An isoleucine in a loop of the target, a DUF7448 domain-containing protein, is the landmark of this site: the starting nanobody reaches it from the framework, CDR2 and CDR3. Every structure and binding outcome here is a computed prediction, and none has been measured.

Target sequence: MRRNRMYRWHNDDFEFEGLVGKTFTRVDKKGSDELVFYDTDGEIYVMYHEQDCCESVYIEDIDGDLEDLLHSPVLMAEEVRQEGKDSDWGTSTWTFYKIATIKGTVTLRWLGESNGYYSESVDFVRVTNEDDKRSYQENN

Starting nanobody: QLQLVESGGGLVQAGGSMRLSCAASGSLINYVVGWHRQAPGKQRELVAAILGGLTYYDDSVKGRFTISRDNTKNTVYLQMNSLKVEDTAVYYCARIDLGYGFKYYWGQGTQVTVSS

The predicted pose of the binder on its target:
């Protein structure tokens, strides 16, 4: 039984820095759960969290304008993780993505929280599975 | 201290061609370099930019202008073809640092005048 729209292991893990040189035609934000990047070559990249159980991992903030990422080559793409404050009830992790074209810079801030036993990380994949790719191409 | 010096401007008839040069006092490798222009009474606007092999062009010049670089001469070029009267402006070269917001290091500019 699938817990997510797609499985990470059916697709290729992708280094965020590898976006340098790509030109996007579309970037979709789906709630606080997912960002989908469509490039000019028809490739699709998905930033999301593959849910394990009881953790909460979500887009906490976006600084900048996602429209600035379109129709111009990516000139910079960086990922930085930072451990957040621990509490009596668990742990947290901040993940920052900085991505820029000549039009502007966008910073994505993800917050992951758990009881210390589940992944708080953000997944970034290139969609290579044909069924998954077709699903994202149909703008679901 | 980085210095950028533009050259190659002047008077040209509509439909003509001109090449601008931006010579730098230091290496431009790994830096974004842009050509901007400012017509009288208008804001300075980005025309083209280059980082390594990656290029950007404003829609108003796409297909007519070509940005290129010669790393051995620390020089960036703007080849301008099929010039129009509306291309008349002072053209500025800039190094653009993308860190915490964009920071610009400007040259002094070179005048391009396109006559009909």
């Amino acid at each position: 039984m699938r817990r997510n729209r797609m499985y990470r292991w059916h697709n290729d893990d992708f280094e965020f820095e590898g976006l340098v040189g790509k030109t996007f035609t579309r970037v979709d934000k789906k709630g606080s759960d997912e960002l989908v990047f469509y490039d000019t070559d028809g490739e699709i990249y998905v930033m999301y969290h593959e849910q394990d159980c009881c953790e909460s991992v979500y887009i906490e903030d976006i600084d900048g304008d996602l429209e600035d990422l379109l129709h111009s080559p990516v000139l910079m793409a960086e990922e930085v993780r930072q451990e957040g404050k621990d509490s009596d009830w668990g742990t947290s992790t901040w993940t920052f993505y900085k991505i820029a074209t000549i039009k502007g810079t966008v910073t994505l801030r993800w917050l992951g929280e758990s009881n210390g036993y589940y992944s708080e990380s953000v997944d970034f994949v290139r969609v290579t599975n044909e069924d998954d790719k077709r699903s994202y191409q149909e703008n679901n | 201290q980085l210095q950028l010096v533009e050259s190659g401007g002047g008077l040209v008839q509509a439909g003509g061609s001109m090449r601008l040069s931006c010579a730098a006092s230091g290496s431009l490798i790994n830096y974004v370099v842009g050509w901007h222009r400012q017509a009288p009474g208008k804001q300075r606007e980005l025309v083209a930019a280059i980082l390594g092999g990656l290029t950007y062009y404003d829609d108003s010049v796409k297909g007519r202008f070509t940005i290129s670089r010669d790393n051995t001469k620390n020089t960036v070029y703007l080849q301008m073809n099929s010039l129009k009267v509306e291309d008349t402006a002072v053209y500025y070269c800039a190094r653009i640092d993308l860190g915490y917001g964009f920071k610009y290091y400007w040259g002094q500019g070179t005048q391009v005048t396109v006559s009909s």

Numbering runs sequentially along each chain, without an antibody scheme. That isoleucine is target Ile102, met by binder Leu46, Ala49, Tyr56 and Phe102. On a nearby strand, target Leu75 is met by binder Val32, Leu51, Leu54 and Leu98.

## Trial 1: F102L

Binder Phe102, in CDR3, rests against target Ile102 and Gly104. When you put F102L into the binder, predicted affinity falls, and the starting design remains the incumbent. No reliable complex emerges, so it is only an inference that, in this background, the ring supplies packing that leucine cannot.

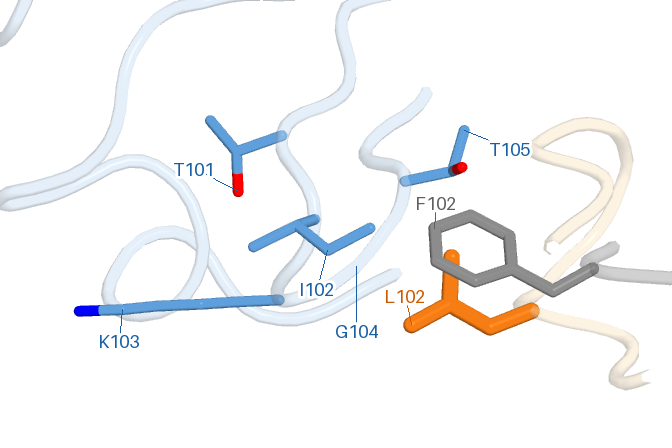
F102L beside target Ile102 and Gly104, with the old side chain gray, the new one orange and target residues blue. Throughout, dashed lines are the polar contacts of just the one model drawn; the text goes by what most predictions agree on, which may be fewer bonds.

## Trial 2: L98F/G99Q/F102Y

Binder Leu98 contacts target Leu75, Gly99 has no steady partner, and Phe102 lies against the target's Ile102 loop. After L98F/G99Q/F102Y, the binder is expected to show a large loss in affinity relative to the incumbent. Its placement becomes uncertain. Added bulk or lost glycine flexibility could disturb CDR3, but the changes cannot be separated.

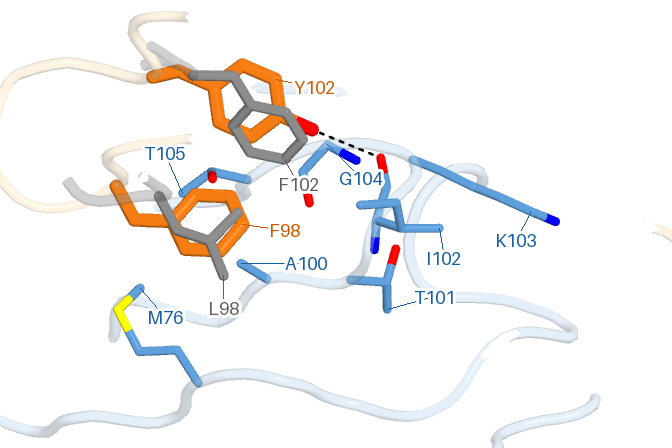
F102Y and L98F near target Met76, Ala100 and Ile102.

## Trial 3: L28F/D97E/F102Y

Of binder Leu28, Asp97 and Phe102, only the last engages the target, at Ile102 and Gly104. Versus the incumbent, the L28F/D97E/F102Y variant is predicted to be about as good a binder, and it is not kept. Binder Tyr102 retains the packing and adds hydrogen bonds to target Thr105 and the backbone of Thr101 and Gly104, while the other two residues stay unengaged. The new bonds may only repay the cost of taking polar groups out of water.

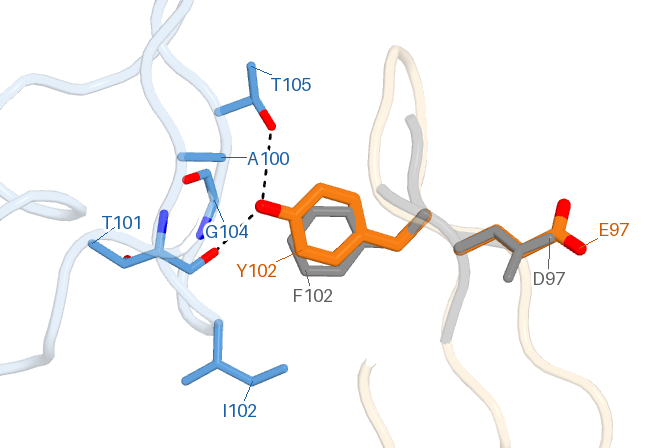
F102Y and D97E, shown with target Thr101, Ile102, Gly104 and Thr105.

## Trial 4: L54I

Binder Leu54, in CDR2, touches target Gly21 and Leu75. Grafting L54I onto the incumbent improves its modelled grip, and the change is carried forward. Ile54 gives up target Leu75 and settles against Val20, Gly21 and Pro73, while binder Leu98 gains target Met76. The two side chains are the same size, so shape is the likely cause: branching nearer the backbone seems to suit these target loops.

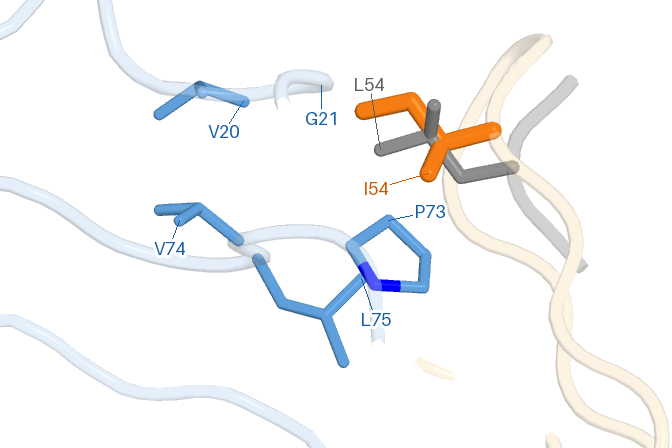
L54I among target Val20, Gly21, Pro73 and Leu75.

## Trial 5: G52N/I54L/Y100G/F102L

Binder Gly52 and Tyr100 lack steady contacts, Ile54 covers target Val20, Gly21 and Pro73, and Phe102 meets target Ile102 and Gly104. G52N/I54L/Y100G/F102L, compared with the incumbent, is predicted to reduce affinity sharply. Binder Leu54 holds only target Gly21, Leu102 merely skims the target's Ile102 loop, Gly100 grazes target Lys98, and Asn52 finds no partner. Thinner packing at two patches probably contributes to the loss.

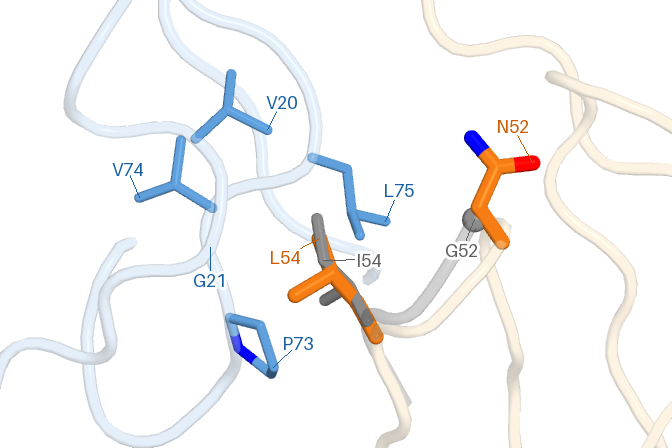
I54L and G52N, shown with target Val20, Gly21 and Pro73.

## Trial 6: V32W/T55K/G99S

Binder Val32, in CDR1, sits against target Leu75, while Thr55 and Gly99 brush target Pro73 and Thr105 respectively. When you put V32W/T55K/G99S into the binder, computed affinity falls steeply. There is no dependable structure to inspect. Tryptophan may be too large for the space valine fills, though the other changes could share the blame.

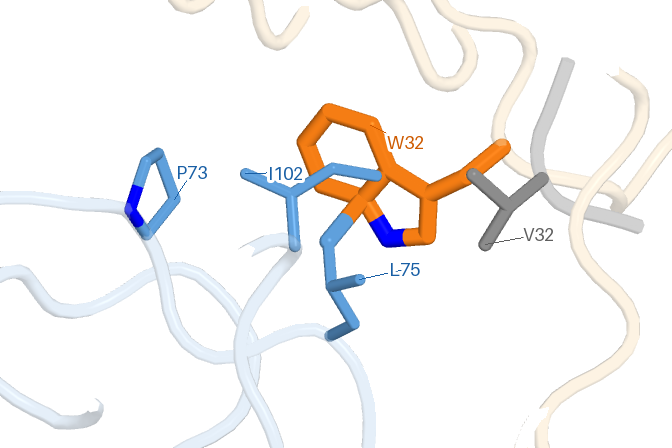
V32W beside target Pro73, Leu75 and Ile102.

## Trial 7: T55V/Y56E/F102L

Binder Thr55 grazes target Pro73, Tyr56 lies across target Ser72, Pro73 and Ile102, and Phe102 meets target Ile102 and Gly104. After T55V/Y56E/F102L, the binder shows a predicted gain in affinity and becomes the incumbent.

Binder Glu56 stays against target Ser72 and Pro73 and now hydrogen-bonds to the serine. Leu102 rests on target Lys103 and Gly104, and Val55 remains peripheral. F102L alone is unfavorable in trial 1, so its effect probably depends on its neighbours, or the CDR2 changes outweigh its cost.

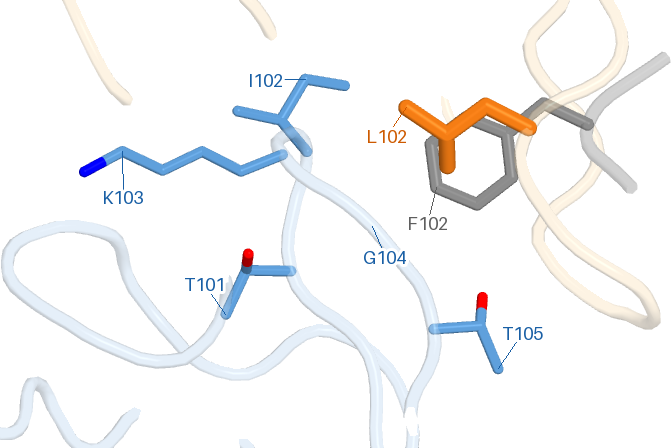
F102L beside target Ile102, Lys103 and Gly104.

## Trial 8: G52N

Binder Gly52, in CDR2, makes no lasting contact with the target. Versus the incumbent, the G52N variant is modelled as a roughly equal binder and is not adopted. Asn52 has no partner either, which probably explains the indifference.

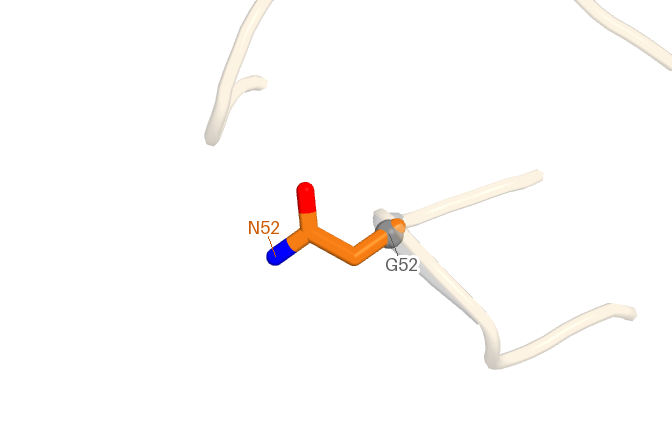
G52N, with no target residue close enough to be drawn.

## Trial 9: L51F/I96V/Y100N/G101D

Binder Leu51 contacts target Leu75 and Ile96 contacts target Ile102, while Tyr100 and Gly101 just reach target Lys98 and Thr105. Grafting L51F/I96V/Y100N/G101D onto the incumbent greatly loosens its predicted grip.

Binder Phe51 and Val96 keep their partners, and new hydrogen bonds join Asn100 to target Lys98 and binder Tyr104 to the backbone of target Ile102. Binder Asp101 is unengaged, and Leu98 loses a contact with target Ala100. These shifts do not explain so large a drop.

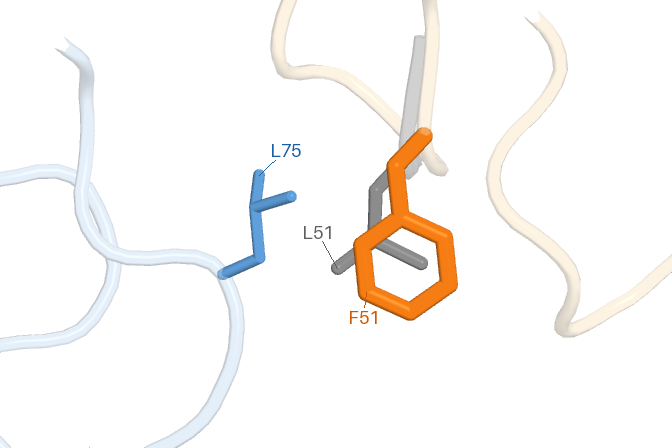
L51F next to target Leu75.

## Trial 10: Y31E/G52N/G53E/Y100D

Binder Tyr31, Gly52 and Gly53 have no steady partners, and Tyr100 only brushes target Lys98. Y31E/G52N/G53E/Y100D, compared with the incumbent, is predicted to enhance affinity, and all four changes are carried forward.

Binder Asp100 forms a salt bridge with target Lys98, and the other three stay out of contact. Binder Ile54 also recovers a lapsed contact with target Val20. Charge pairing is the most plausible source of the gain, although no variant isolates it.

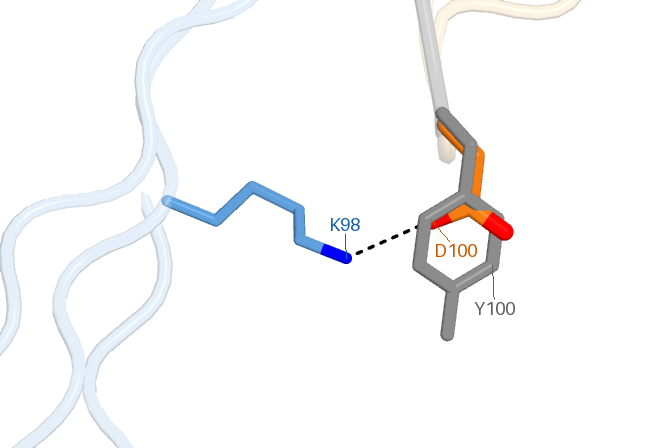
Y100D next to target Lys98.

## Trial 11: I54Y

Binder Ile54 nestles against target Val20, Gly21 and Pro73. When you put I54Y into the binder, expected affinity falls sharply, and the incumbent stands. The nanobody can no longer be placed with confidence. Together with trial 4, this suggests a shape-sensitive patch that suits isoleucine better than either leucine or a long aromatic side chain.

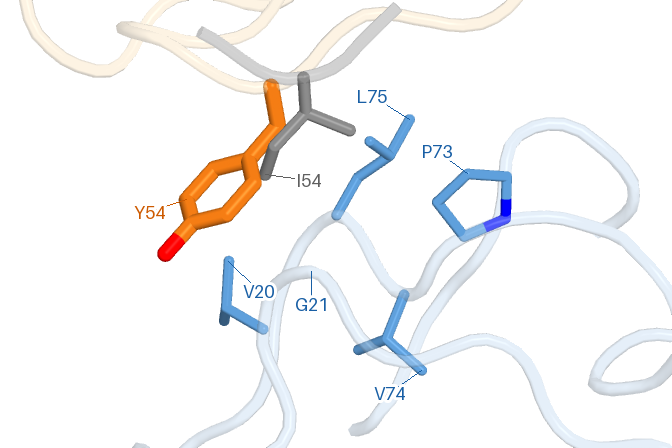
I54Y among target Val20, Gly21 and Pro73.

## Trial 12: E56Y/L98Q/G101N/L102N

Binder Glu56 hydrogen-bonds to target Ser72. Leu98 contacts target Leu75, Met76 and Ala100 and makes a backbone hydrogen bond to Thr105. Binder Gly101 grazes that threonine, and Leu102 spans target Ile102 through Gly104. After E56Y/L98Q/G101N/L102N, the binder shows a large computed loss in affinity, with no trustworthy pose. Replacing two leucines with polar amides plausibly weakens CDR3's hydrophobic face.

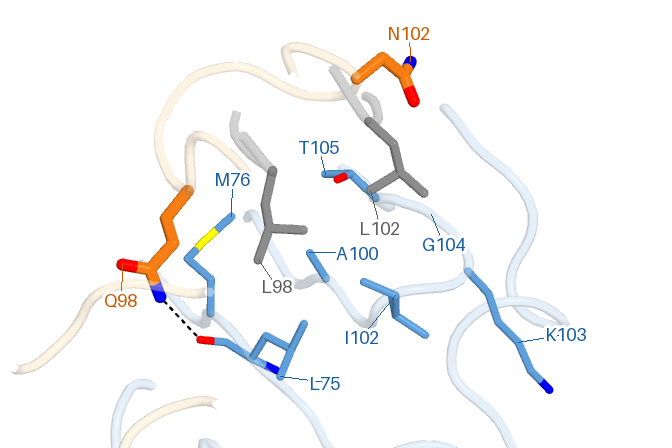
L98Q and L102N near target Leu75, Met76, Ile102 and Lys103.

## Trial 13: L51G/I54G/L98F

Binder Leu51 and Leu98 both meet target Leu75, and Ile54 covers target Val20, Gly21 and Pro73. Versus the incumbent, the L51G/I54G/L98F variant is predicted to be much the weaker binder. Its contacts cannot be read reliably. The glycines remove packing surface and may loosen CDR2, while phenylalanine may crowd its patch.

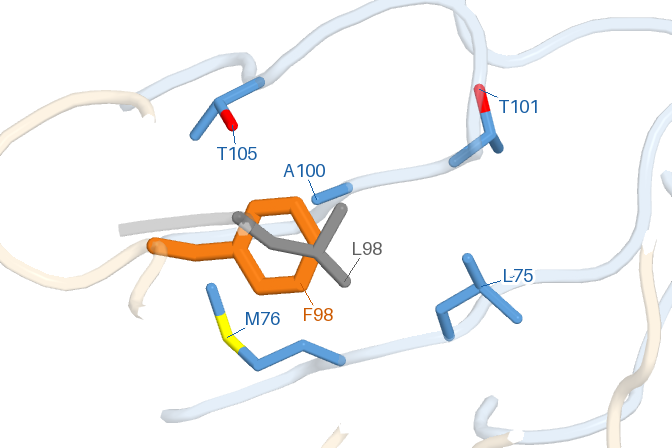
L98F beside target Leu75, Met76 and Ala100.

## Trial 14: I54L/E56Y/L98F/L102Y

All four positions engage the target: binder Ile54 around target Gly21, Glu56 at target Ser72, Leu98 around target Leu75, and Leu102 along the target's Ile102 loop. Grafting I54L/E56Y/L98F/L102Y onto the incumbent severely loosens its modelled grip, leaving the complex ill defined. Reversing L54I likely costs something, and three added rings may be more than the interface can accommodate.

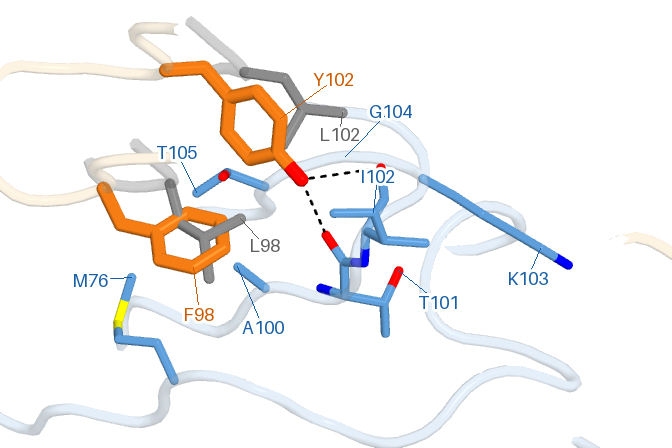
L98F and L102Y near target Met76, Ala100, Ile102 and Gly104.

## Trial 15: E56R/L98F/Y104F

Binder Glu56 bonds to target Ser72, Leu98 lies against target Leu75, Met76 and Ala100, and Tyr104 skims target Ile102. E56R/L98F/Y104F, compared with the incumbent, is predicted to reduce affinity greatly, and no credible binding mode appears. The charge reversal may disrupt the bond to the serine. L98F is also suspect, since every variant carrying it fares far worse, but it is never tested alone.

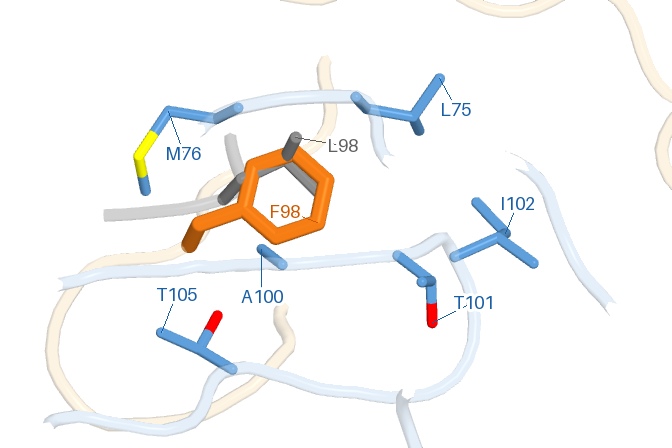
L98F beside target Leu75, Met76, Ala100 and Thr105.

## What the target wants

The best design comes from trial 10 and is predicted to bind far better than the start, with a confidently modelled interface. It carries Y31E/G52N/G53E/L54I/T55V/Y56E/Y100D/F102L.

Final sequence: QLQLVESGGGLVQAGGSMRLSCAASGSLINEVVGWHRQAPGKQRELVAAILNEIVEYDDSVKGRFTISRDNTKNTVYLQMNSLKVEDTAVYYCARIDLGDGLKYYWGQGTQVTVSS

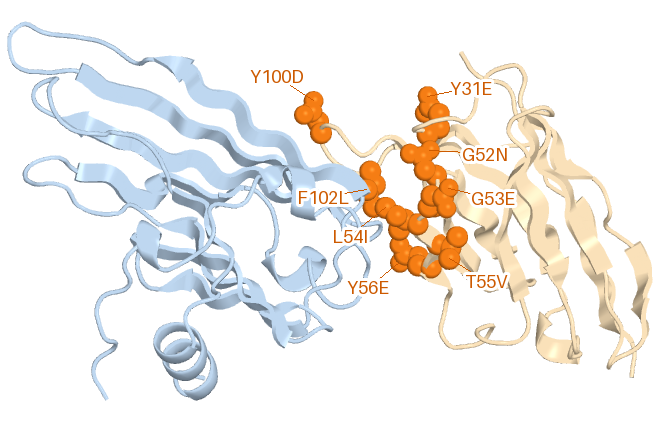
The whole final complex, with the target pale blue, the binder pale orange and side chains that differ from the start as orange spheres.

The predictions favor an aliphatic binding face. Binder Val32, Leu51 and Leu98 surround target Leu75, with Leu98 extending to target Met76 and Ala100. Binder Leu46, Ile96 and Leu102 gather on target Ile102. Isoleucine at binder position 54, against target Val20, Gly21 and Pro73, is the only gain traced to a single change. Binder position 102 seems to depend on context: phenylalanine or tyrosine serves in the starting background, and leucine serves alongside Val55 and Glu56.

The predictions also favor two acidic side chains, binder Glu56 for target Ser72 and binder Asp100 for target Lys98, although each arrives with other changes. They disfavor tyrosine at binder position 54 and, on the weaker evidence of combined changes, aromatic rings at 32, 51 and 98, arginine at 56, and glycines or amides in place of the interface's leucines and isoleucine. Extra hydrogen bonds alone are no assurance of better predicted affinity.